Scientist: The binder covers the edge of a β-sheet and the neighbouring loops and helices on a bacterial O-acetyl-ADP-ribose deacetylase.

The target sequence is MNQILVTQGDITRLDVECIVNAANRSLLGGGGVDGAIHRAAGPGLLAECRTLHGCETGEAKITKGYDLKAGYVIHTVGPIYSGTAQDERLLASCYRNSLELARSHDIHSIAFPAISTGVYGYPLEEAVPIAVETVRAWLAGHQDYPMTVVLCCFNRRAYDLYRRAVNEP

The starting design, a 67-residue minibinder, is QRRRRRRRIEEEQRKLVERIARQKQEDVQRALQRLAASNDPDDDPYFSGYQSPEDLTPEVTVVNVDQ

Structure prediction before any mutation:
């Protein structure tokens, strides 16, 4: 049974196989969830990230999880918000590409932060439907592959928006 | 034995939901302790998202995608 979970919490503490990092194009760390993941994973994560030579917007790359409970980290780069249809496509691409990487690495549980909603400026009310619709569509297209998706929210407002969105038909 | 592996994965997914719910309860207790003690925010990046007890959600929402 494929499931979507919504929880407010610290993504670095989740006991899932893979967590997703909202990264910048350099993959060399930053603030917000990116900084928290690097701190929790320890210095090996940055060392592996250096070998990846960056990541383009909408794309995703995978590393080991190092000192995290998760065995893998998928680093994805969301769009800097400009209010365009391209931003929507790039944000959806982050979710789709991360799920495909997880599947190709035999990963059956993955947790996402709210990509692009921090300093990148994507309004939460717009980002949440894109995330939920993309995840639902991917799960619907891969019913033969067991996958649990956790949408890990930073605050109560994000949790309430995700909770409403996942419960809508 | 691909069927056996798939059944094991599905069983692990069911147990995962239980573990996430339990960890959520533990994390809520940690956050409440930090708010009461006004402790070092550098010890828990989760703390930066909570200003008061009403900022905490007590539950995990679970939706089955069965289409």
């Amino acid at each position: 049974m494929n499931q979507i979970l919504v929880t407010q919490g610290d993504i670095t503490r989740l006991d899932v196989e893979c967590i997703v990092n909202a990264a910048n194009r350099s993959l060399l760390g930053g603030g917000g969830v990116d900084g928290a993941i690097h701190r929790a994973a320890g210095p090996g994560l940055l060392a592996e990230c250096r070998t990846l030579h960056g990541c383009e917007t909408g794309e995703a790359k995978i590393t080991k999880g190092y000192d995290l409970k998760a065995g893998y980290v998928i680093h994805t780069v969301g769009p800097i918000y400009s209010g365009t249809a391209q931003d929507e496509r790039l944000l959806a691409s982050c979710y789709r590409n991360s799920l495909e990487l997880a599947r190709s690495h035999d990963i059956h549980s993955i947790a996402f932060p709210a990509i692009s909603t921090g300093v990148y400026g994507y309004p939460l009310e717009e980002a949440v439907p894109i995330a939920v619709e993309t995840v639902r569509a991917w799960l619907a297209g891969h019913q033969d592959y067991p996958m649990t998706v956790v949408l890990c929210c930073f605050n109560r407002r994000a949790y309430d928006l995700y909770r409403r969105a996942v419960n809508e038909p | 034995q691909r069927r056996r592996r798939r059944r094991r994965i599905e069983e692990e997914q069911r147990k995962l939901v239980e573990r996430i719910a339990r960890q959520k309860q533990e994390d809520v207790q940690r956050a409440l302790q930090r708010l009461a003690a006004s402790n070092d925010p550098d010890d828990d990046p989760y703390f930066s998202g909570y200003q008061s007890p009403e900022d905490l959600t007590p539950e995990v929402t679970v939706v089955n995608v069965d289409q």

How do they fit together?

Colleague: A long binder helix lies across the target, a loop follows, and a short binder strand pairs with target I4 and V6. All structures and outcomes here are computed predictions, not measurements.

Scientist: The first trial makes I9V and L16V in the binder's helix. What happens?

Colleague: The pair is predicted to be tolerated. Valine at 9 still rests against target H108 and P146, while valine at 16 loses leucine's close fit with target V16 and T148. That fit seems dispensable. With no gain, the starting design remains the parent sequence, the best so far, on which each trial builds.

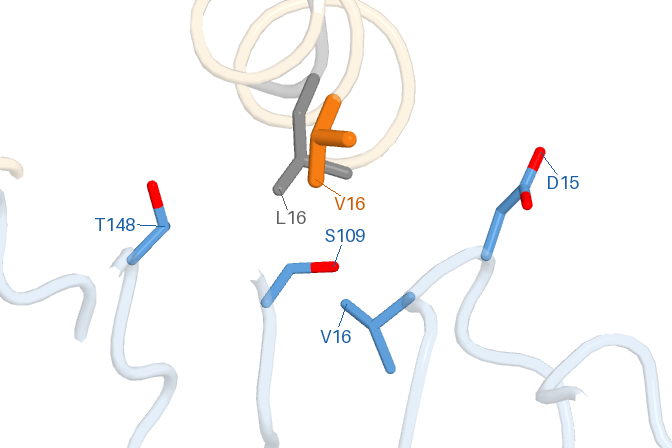
L16V beside target D15, V16, S109 and T148, with the old side chain gray, the new one orange and target residues blue. These views use one predicted model apiece and draw its polar contacts as dashes; the text follows the consensus of the predictions, so the two can differ.

Scientist: What about Y50Q in the loop and Q67T at the tail?

Colleague: The design scores level with the parent sequence, so neither is kept. Tyrosine only grazes target Q8, and glutamine settles against target F154 instead. Position 67 has no lasting partner either way.

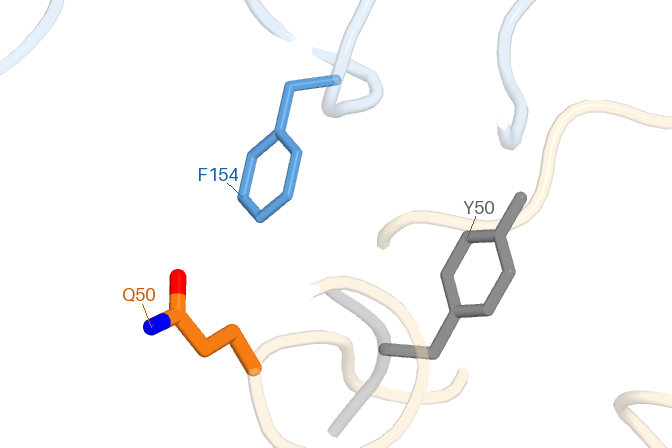
Y50Q near target F154, with the old binder overlaid on the new pose.

Scientist: And R30L in the helix with Y46A in the loop?

Colleague: Again the changes are predicted to be tolerated, without being adopted. Leucine removes a positive charge near target R13, while alanine gives up tyrosine's contact with target G9 and D10. Either both matter little or their effects cancel.

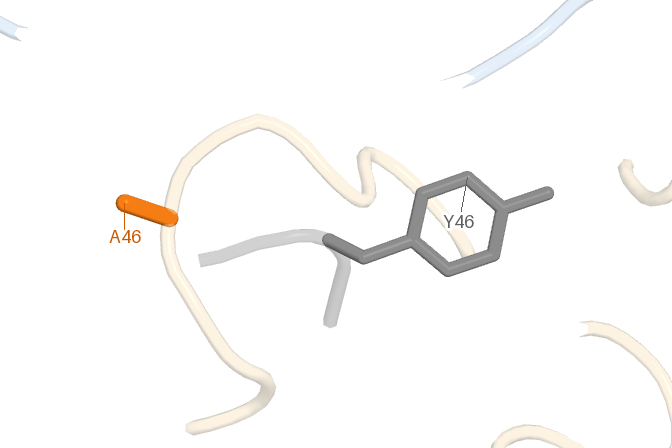
Y46A with the old binder overlaid on the new pose, and no target residue near enough to draw.

Scientist: How do Q23M and D27Y, a helical turn apart, fare?

Colleague: They are predicted to be very damaging. In the parent sequence, Q23 hydrogen-bonds to the backbone of target R13, and D27 forms a salt bridge with its side chain. The variant cannot be placed reliably, but losing both polar links to one arginine is a plausible cause.

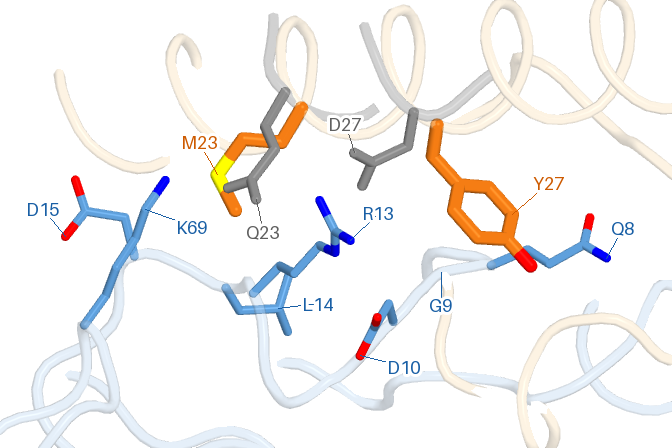
Q23M and D27Y near target D10, R13, L14 and D15.

Scientist: Suppose L16V is paired with L56Y in the loop?

Colleague: That design is predicted to bind worse. Valine again sits loosely near target V16, and tyrosine at 56 loses a backbone hydrogen bond to target R156. Since L16V was tolerated earlier, suspicion falls on the aromatic ring, which may displace the loop.

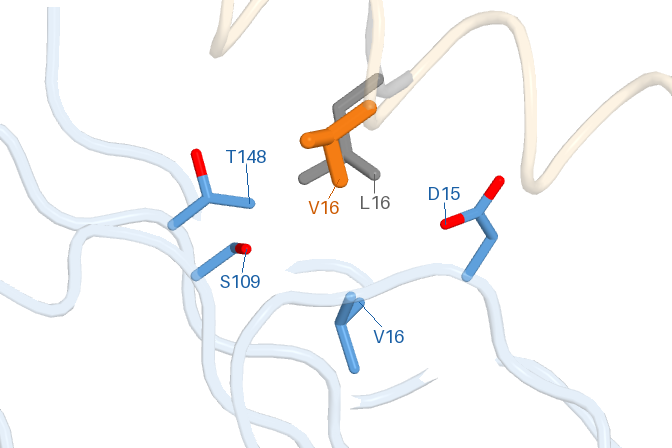
L16V near target D15, V16, S109 and T148.

Scientist: What does I9V do alongside V17T, also in the helix?

Colleague: The result scores below the parent sequence, and its placement is uncertain. I9V previously kept its contacts with target H108 and P146, so V17T is the likelier culprit. Binder V17 lies against target L5, and threonine would bring a hydroxyl to that greasy surface.

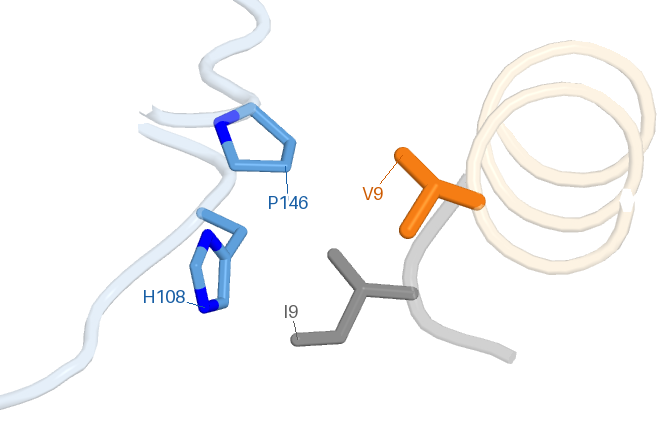
I9V beside target H108 and P146.

Scientist: And E59I in the loop with V63I in the strand?

Colleague: This is expected to be a weaker binder. Isoleucine at 59 trades a hydrogen bond to target Y159 for nonpolar contact and a backbone bond to target T7. Position 63 keeps its pairing with target I4 and its contact with target V166. Meanwhile binder R6 and I20 lose contacts, so the helix may shift, though neither change can be singled out.

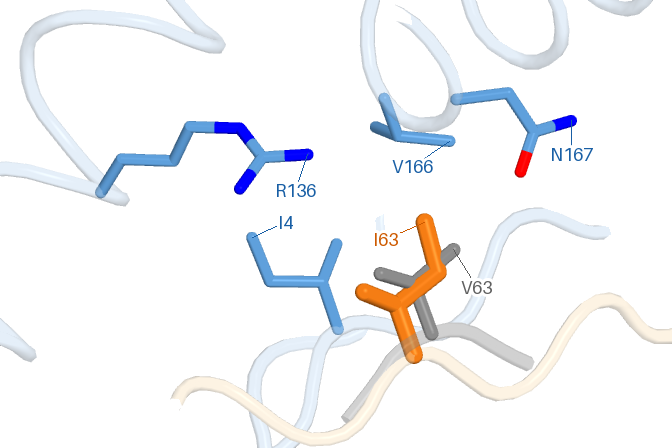
V63I among target I4, R136, V166 and N167.

Scientist: What comes of I20M in the helix and D55P in the loop?

Colleague: Together they are predicted to be damaging, and no dependable pose emerges. In the parent sequence, I20 covers target L5 and the backbone of D55 bonds to target Q8. Flexible methionine might fit less snugly, or proline might constrain the loop unfavorably.

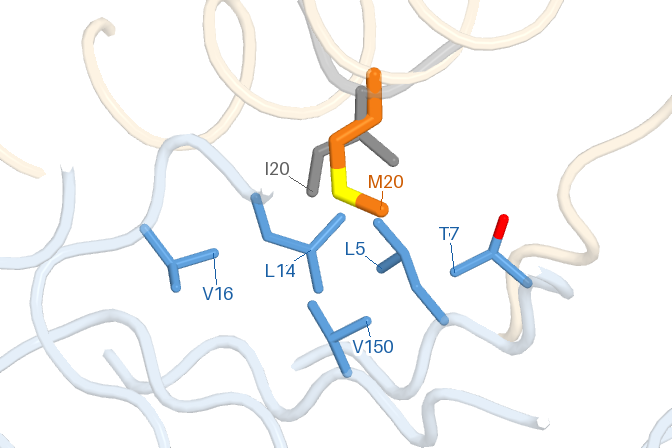
I20M near target L5, T7, L14, V16 and V150.

Scientist: How about Q13N and K24Q, both on the helix?

Colleague: These are predicted to be advantageous, and both enter the parent sequence. The shorter asparagine keeps hydrogen bonds to target T148 and the backbone of target H108, though it leaves target P146. Glutamine at 24 retains the bond to target Q8's backbone and adds one to target T7. Compact, neutral amides may suit these sites, but the credit cannot be divided.

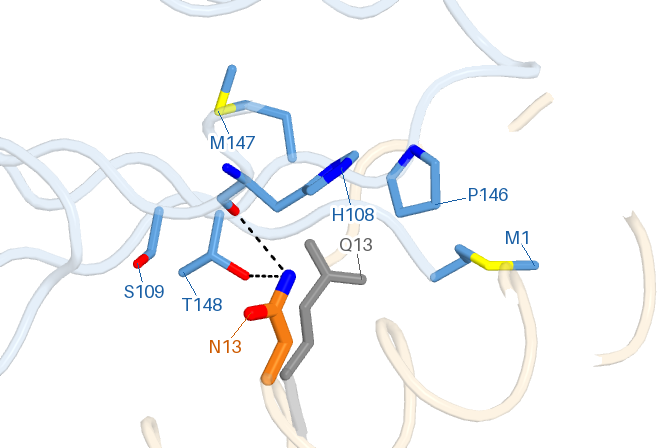
Q13N near target H108, S109, P146 and T148.

Scientist: What follows from N64T in the strand and D66F just beyond it?

Colleague: The design scores about the same as the parent sequence, and both are left behind. Threonine gives up a hydrogen bond to target Q3, and both new side chains lean against target M1. Extra nonpolar contact at this chain end brings no evident net benefit.

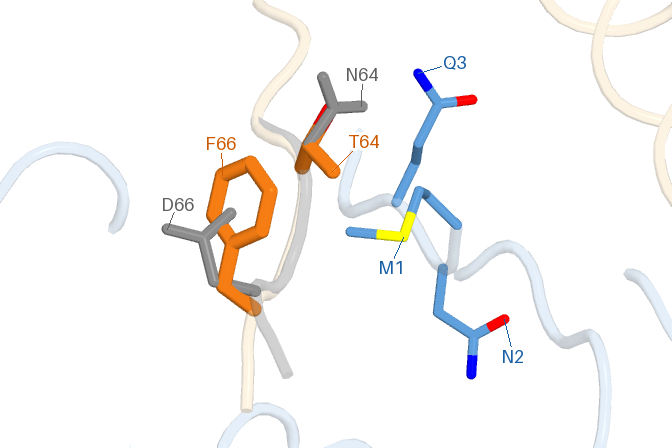
N64T and D66F beside target M1, N2 and Q3.

Scientist: And L16F in the helix with E54Y in the loop?

Colleague: That is expected to be a much weaker binder, with no trustworthy placement. In the parent sequence, L16 meets target V16, while E54 only brushes target R156. Position 16 accepted a smaller residue, so a ring may crowd it, although the tyrosine could also be responsible.

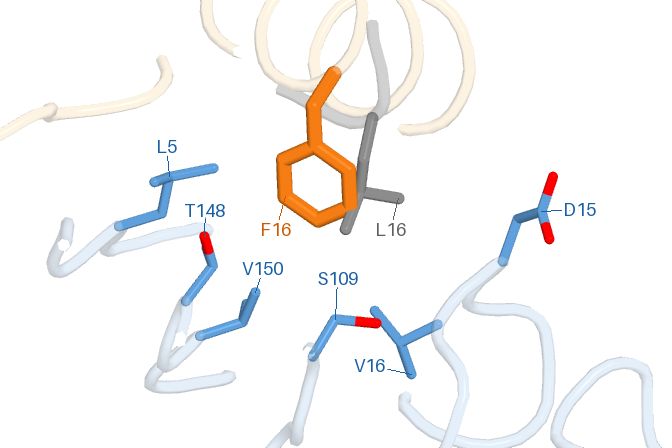
L16F near target L5, V16, S109, T148 and V150.

Scientist: What if the helix takes R5F and R19Y?

Colleague: The design scores far below the parent sequence. Binder R5 forms a salt bridge with target D106, and binder R19 with target D15. Aromatic rings cannot supply that positive charge, which is a likely explanation, though the variant's pose is too uncertain to inspect.

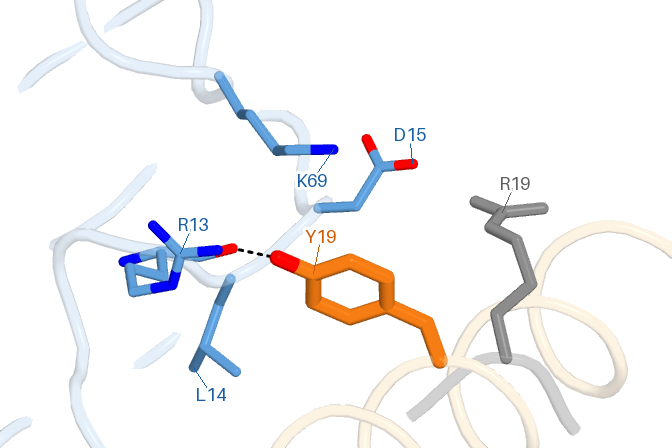
R19Y near target R13, L14, D15 and K69.

Scientist: Then there are E12R in the helix and N64Q in the strand. How do they do?

Colleague: The design is predicted to bind better, and becomes the parent sequence. Glutamate at 12 has no consistent partner, whereas arginine forms a salt bridge with target E17. Glutamine at 64 swaps the hydrogen bond to target Q3 for contact with target M1. The new charge pair is an appealing explanation, but it is not tested alone.

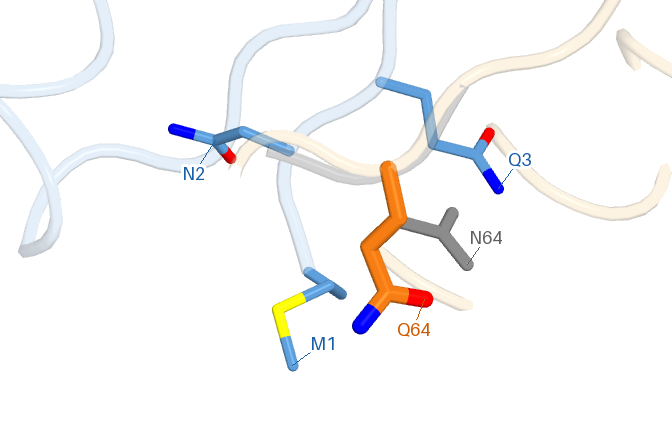
N64Q beside target M1, N2 and Q3.

Scientist: What about Y46A together with T61V in the strand?

Colleague: The combination is predicted to be damaging. Alanine drops contacts with target G9, D10, V33 and F154. Valine preserves strand pairing with target V6 but lacks threonine's hydroxyl, which bonds to target Y159. Because Y46A was tolerated in an earlier background, the missing hydroxyl is the stronger suspect.

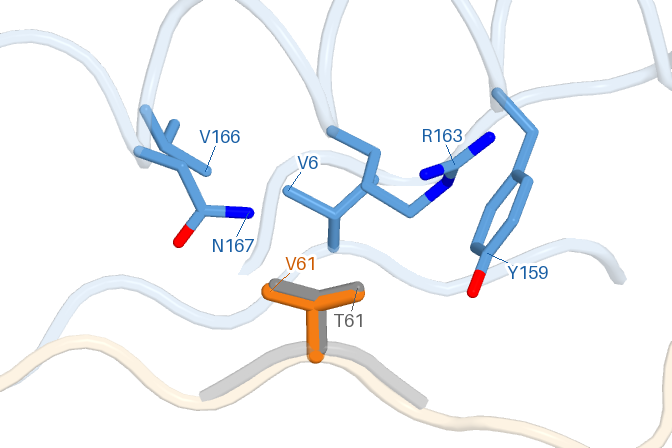
T61V near target V6, Y159 and R163.

Scientist: And E59R with T61R, where the loop meets the strand?

Colleague: This design is predicted to bind far worse. Arginine at 59 gains hydrogen bonds to target T7 and Q8, but brings positive charge near target R156. Arginine at 61 loses the bond to target Y159 and lies against target R163, while binder T57 also loses contacts. Repulsion and crowding probably outweigh the new bonds.

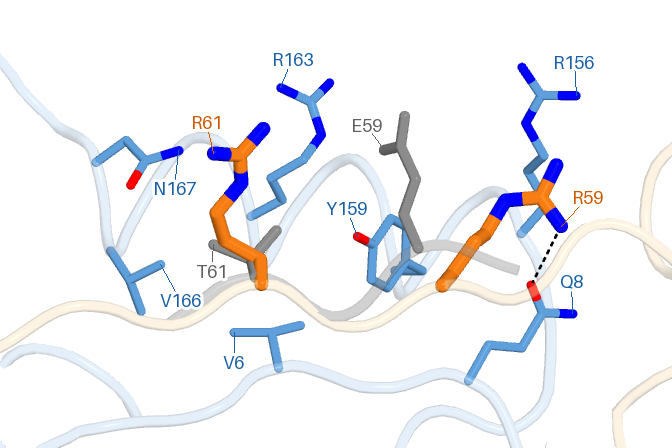
T61R and E59R near target Q8, R156, Y159 and R163.

Scientist: How do the loop changes Y46G and T57V turn out?

Colleague: They score above the parent sequence, and both are carried forward. Glycine abandons the tyrosine's contacts. Valine keeps threonine's backbone bond to target Q8 and still nestles among target Q8, R156 and Y159. The contacts do not explain the gain, though a nonpolar side chain may suit 57, where threonine's hydroxyl has no target partner in the parent sequence.

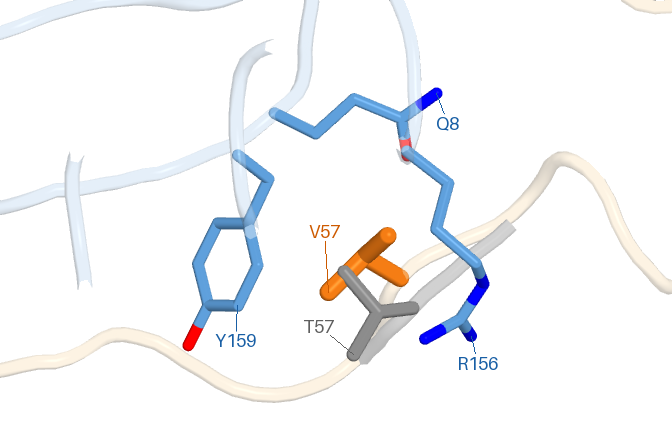
T57V among target Q8, R156 and Y159.

Scientist: What about L56F and V60A in that same loop?

Colleague: A much weaker binder is expected. Phenylalanine loses the backbone bond to target R156, just as tyrosine did at 56. Alanine still touches target L5 but no longer reaches target T7, and binder T61 loses its side-chain contact with target V6. Both changes may loosen the approach to the strand.

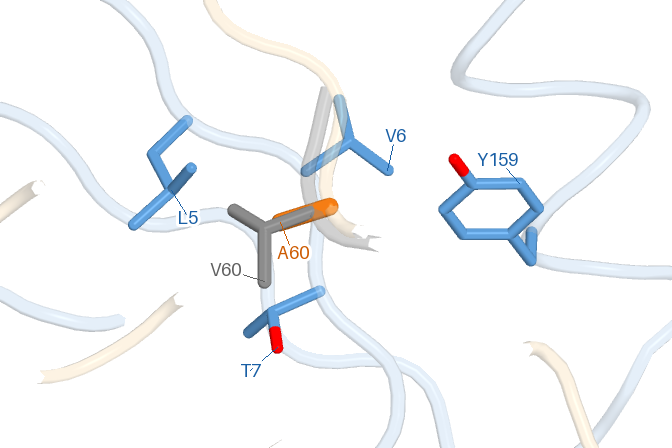
V60A near target L5, V6, T7 and Y159.

Scientist: And D27T in the helix, combined with T61V?

Colleague: This scores below the parent sequence. Threonine at 27 forfeits the salt bridge to target R13, and valine at 61 again loses the side-chain bond to target Y159. Either could contribute, since every variant altering either position is predicted to bind worse, though always with a second change.

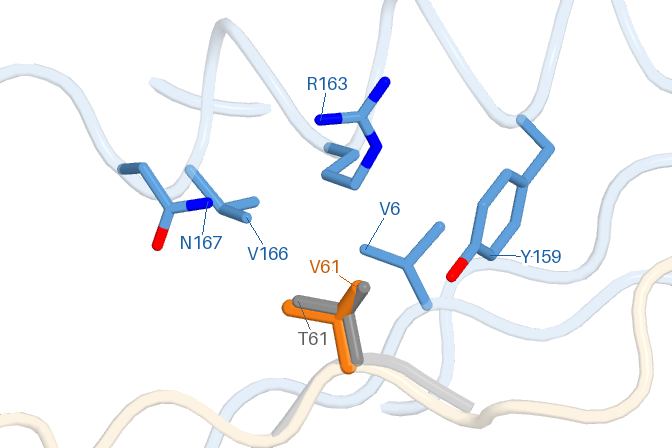
T61V beside target V6, Y159, R163 and V166.

Scientist: What is the effect of R6K and Q24E on the helix?

Colleague: They are predicted to be severely damaging. Lysine keeps contact with target P146 but loses arginine's bond to target Q143's backbone and its contact with target D144. Glutamate loses the bond to target Q8's backbone. Lysine and glutamine at 24 can both donate a hydrogen bond to a carbonyl, whereas charged glutamate cannot, which may explain that loss.

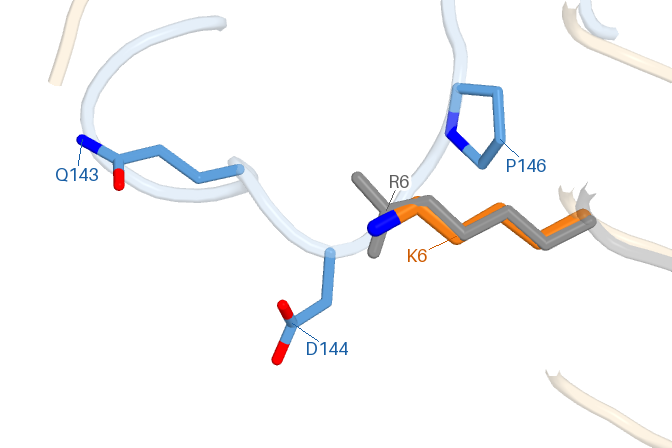
R6K beside target Q143, D144 and P146.

Scientist: Which design comes out best overall?

Colleague: The one carrying E12R, Q13N, K24Q, Y46G, T57V and N64Q. It is predicted to bind far better than the starting design, with a confidently modelled interface.

Its sequence is QRRRRRRRIEERNRKLVERIARQQQEDVQRALQRLAASNDPDDDPGFSGYQSPEDLVPEVTVVQVDQ

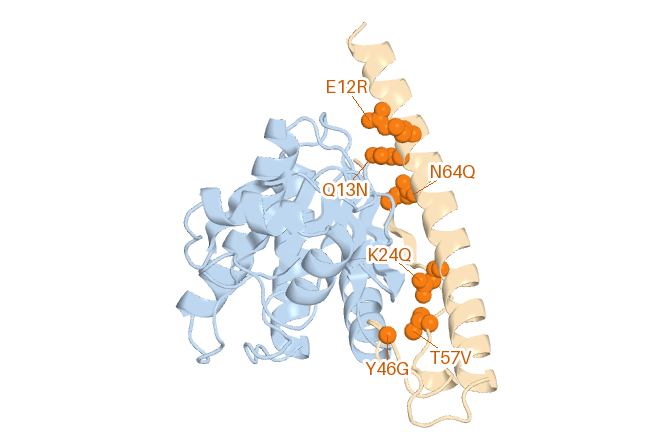
The whole final complex, with the target pale blue, the binder pale orange and side chains that differ from the start as orange spheres.

Scientist: So what does this target want from a binder?

Colleague: Since the changes come in pairs, single-position lessons are inferences. The predictions favor a helix with well-matched charges: binder R5, R12 and R19 facing target D106, E17 and D15, and binder D27 facing target R13. They favor hydrogen-bond donors at binder 6, 13 and 24, here arginine, asparagine and glutamine, for the backbone of target Q143, H108 and Q8.

Aliphatic residues at binder 17, 20, 60 and 62 cover target L5. Binder 61, 63 and 65 pair along the sheet edge, with threonine favored at 61 for target Y159 and valine fitting at 57 beside it. Binder 46, 50 and the tail appear more forgiving.

The predictions argue against aromatic rings at binder 56 and possibly 16, arginines at 59 and 61 near the target's own, an acid at 24, and trading the helix's salt bridges for hydrophobic bulk.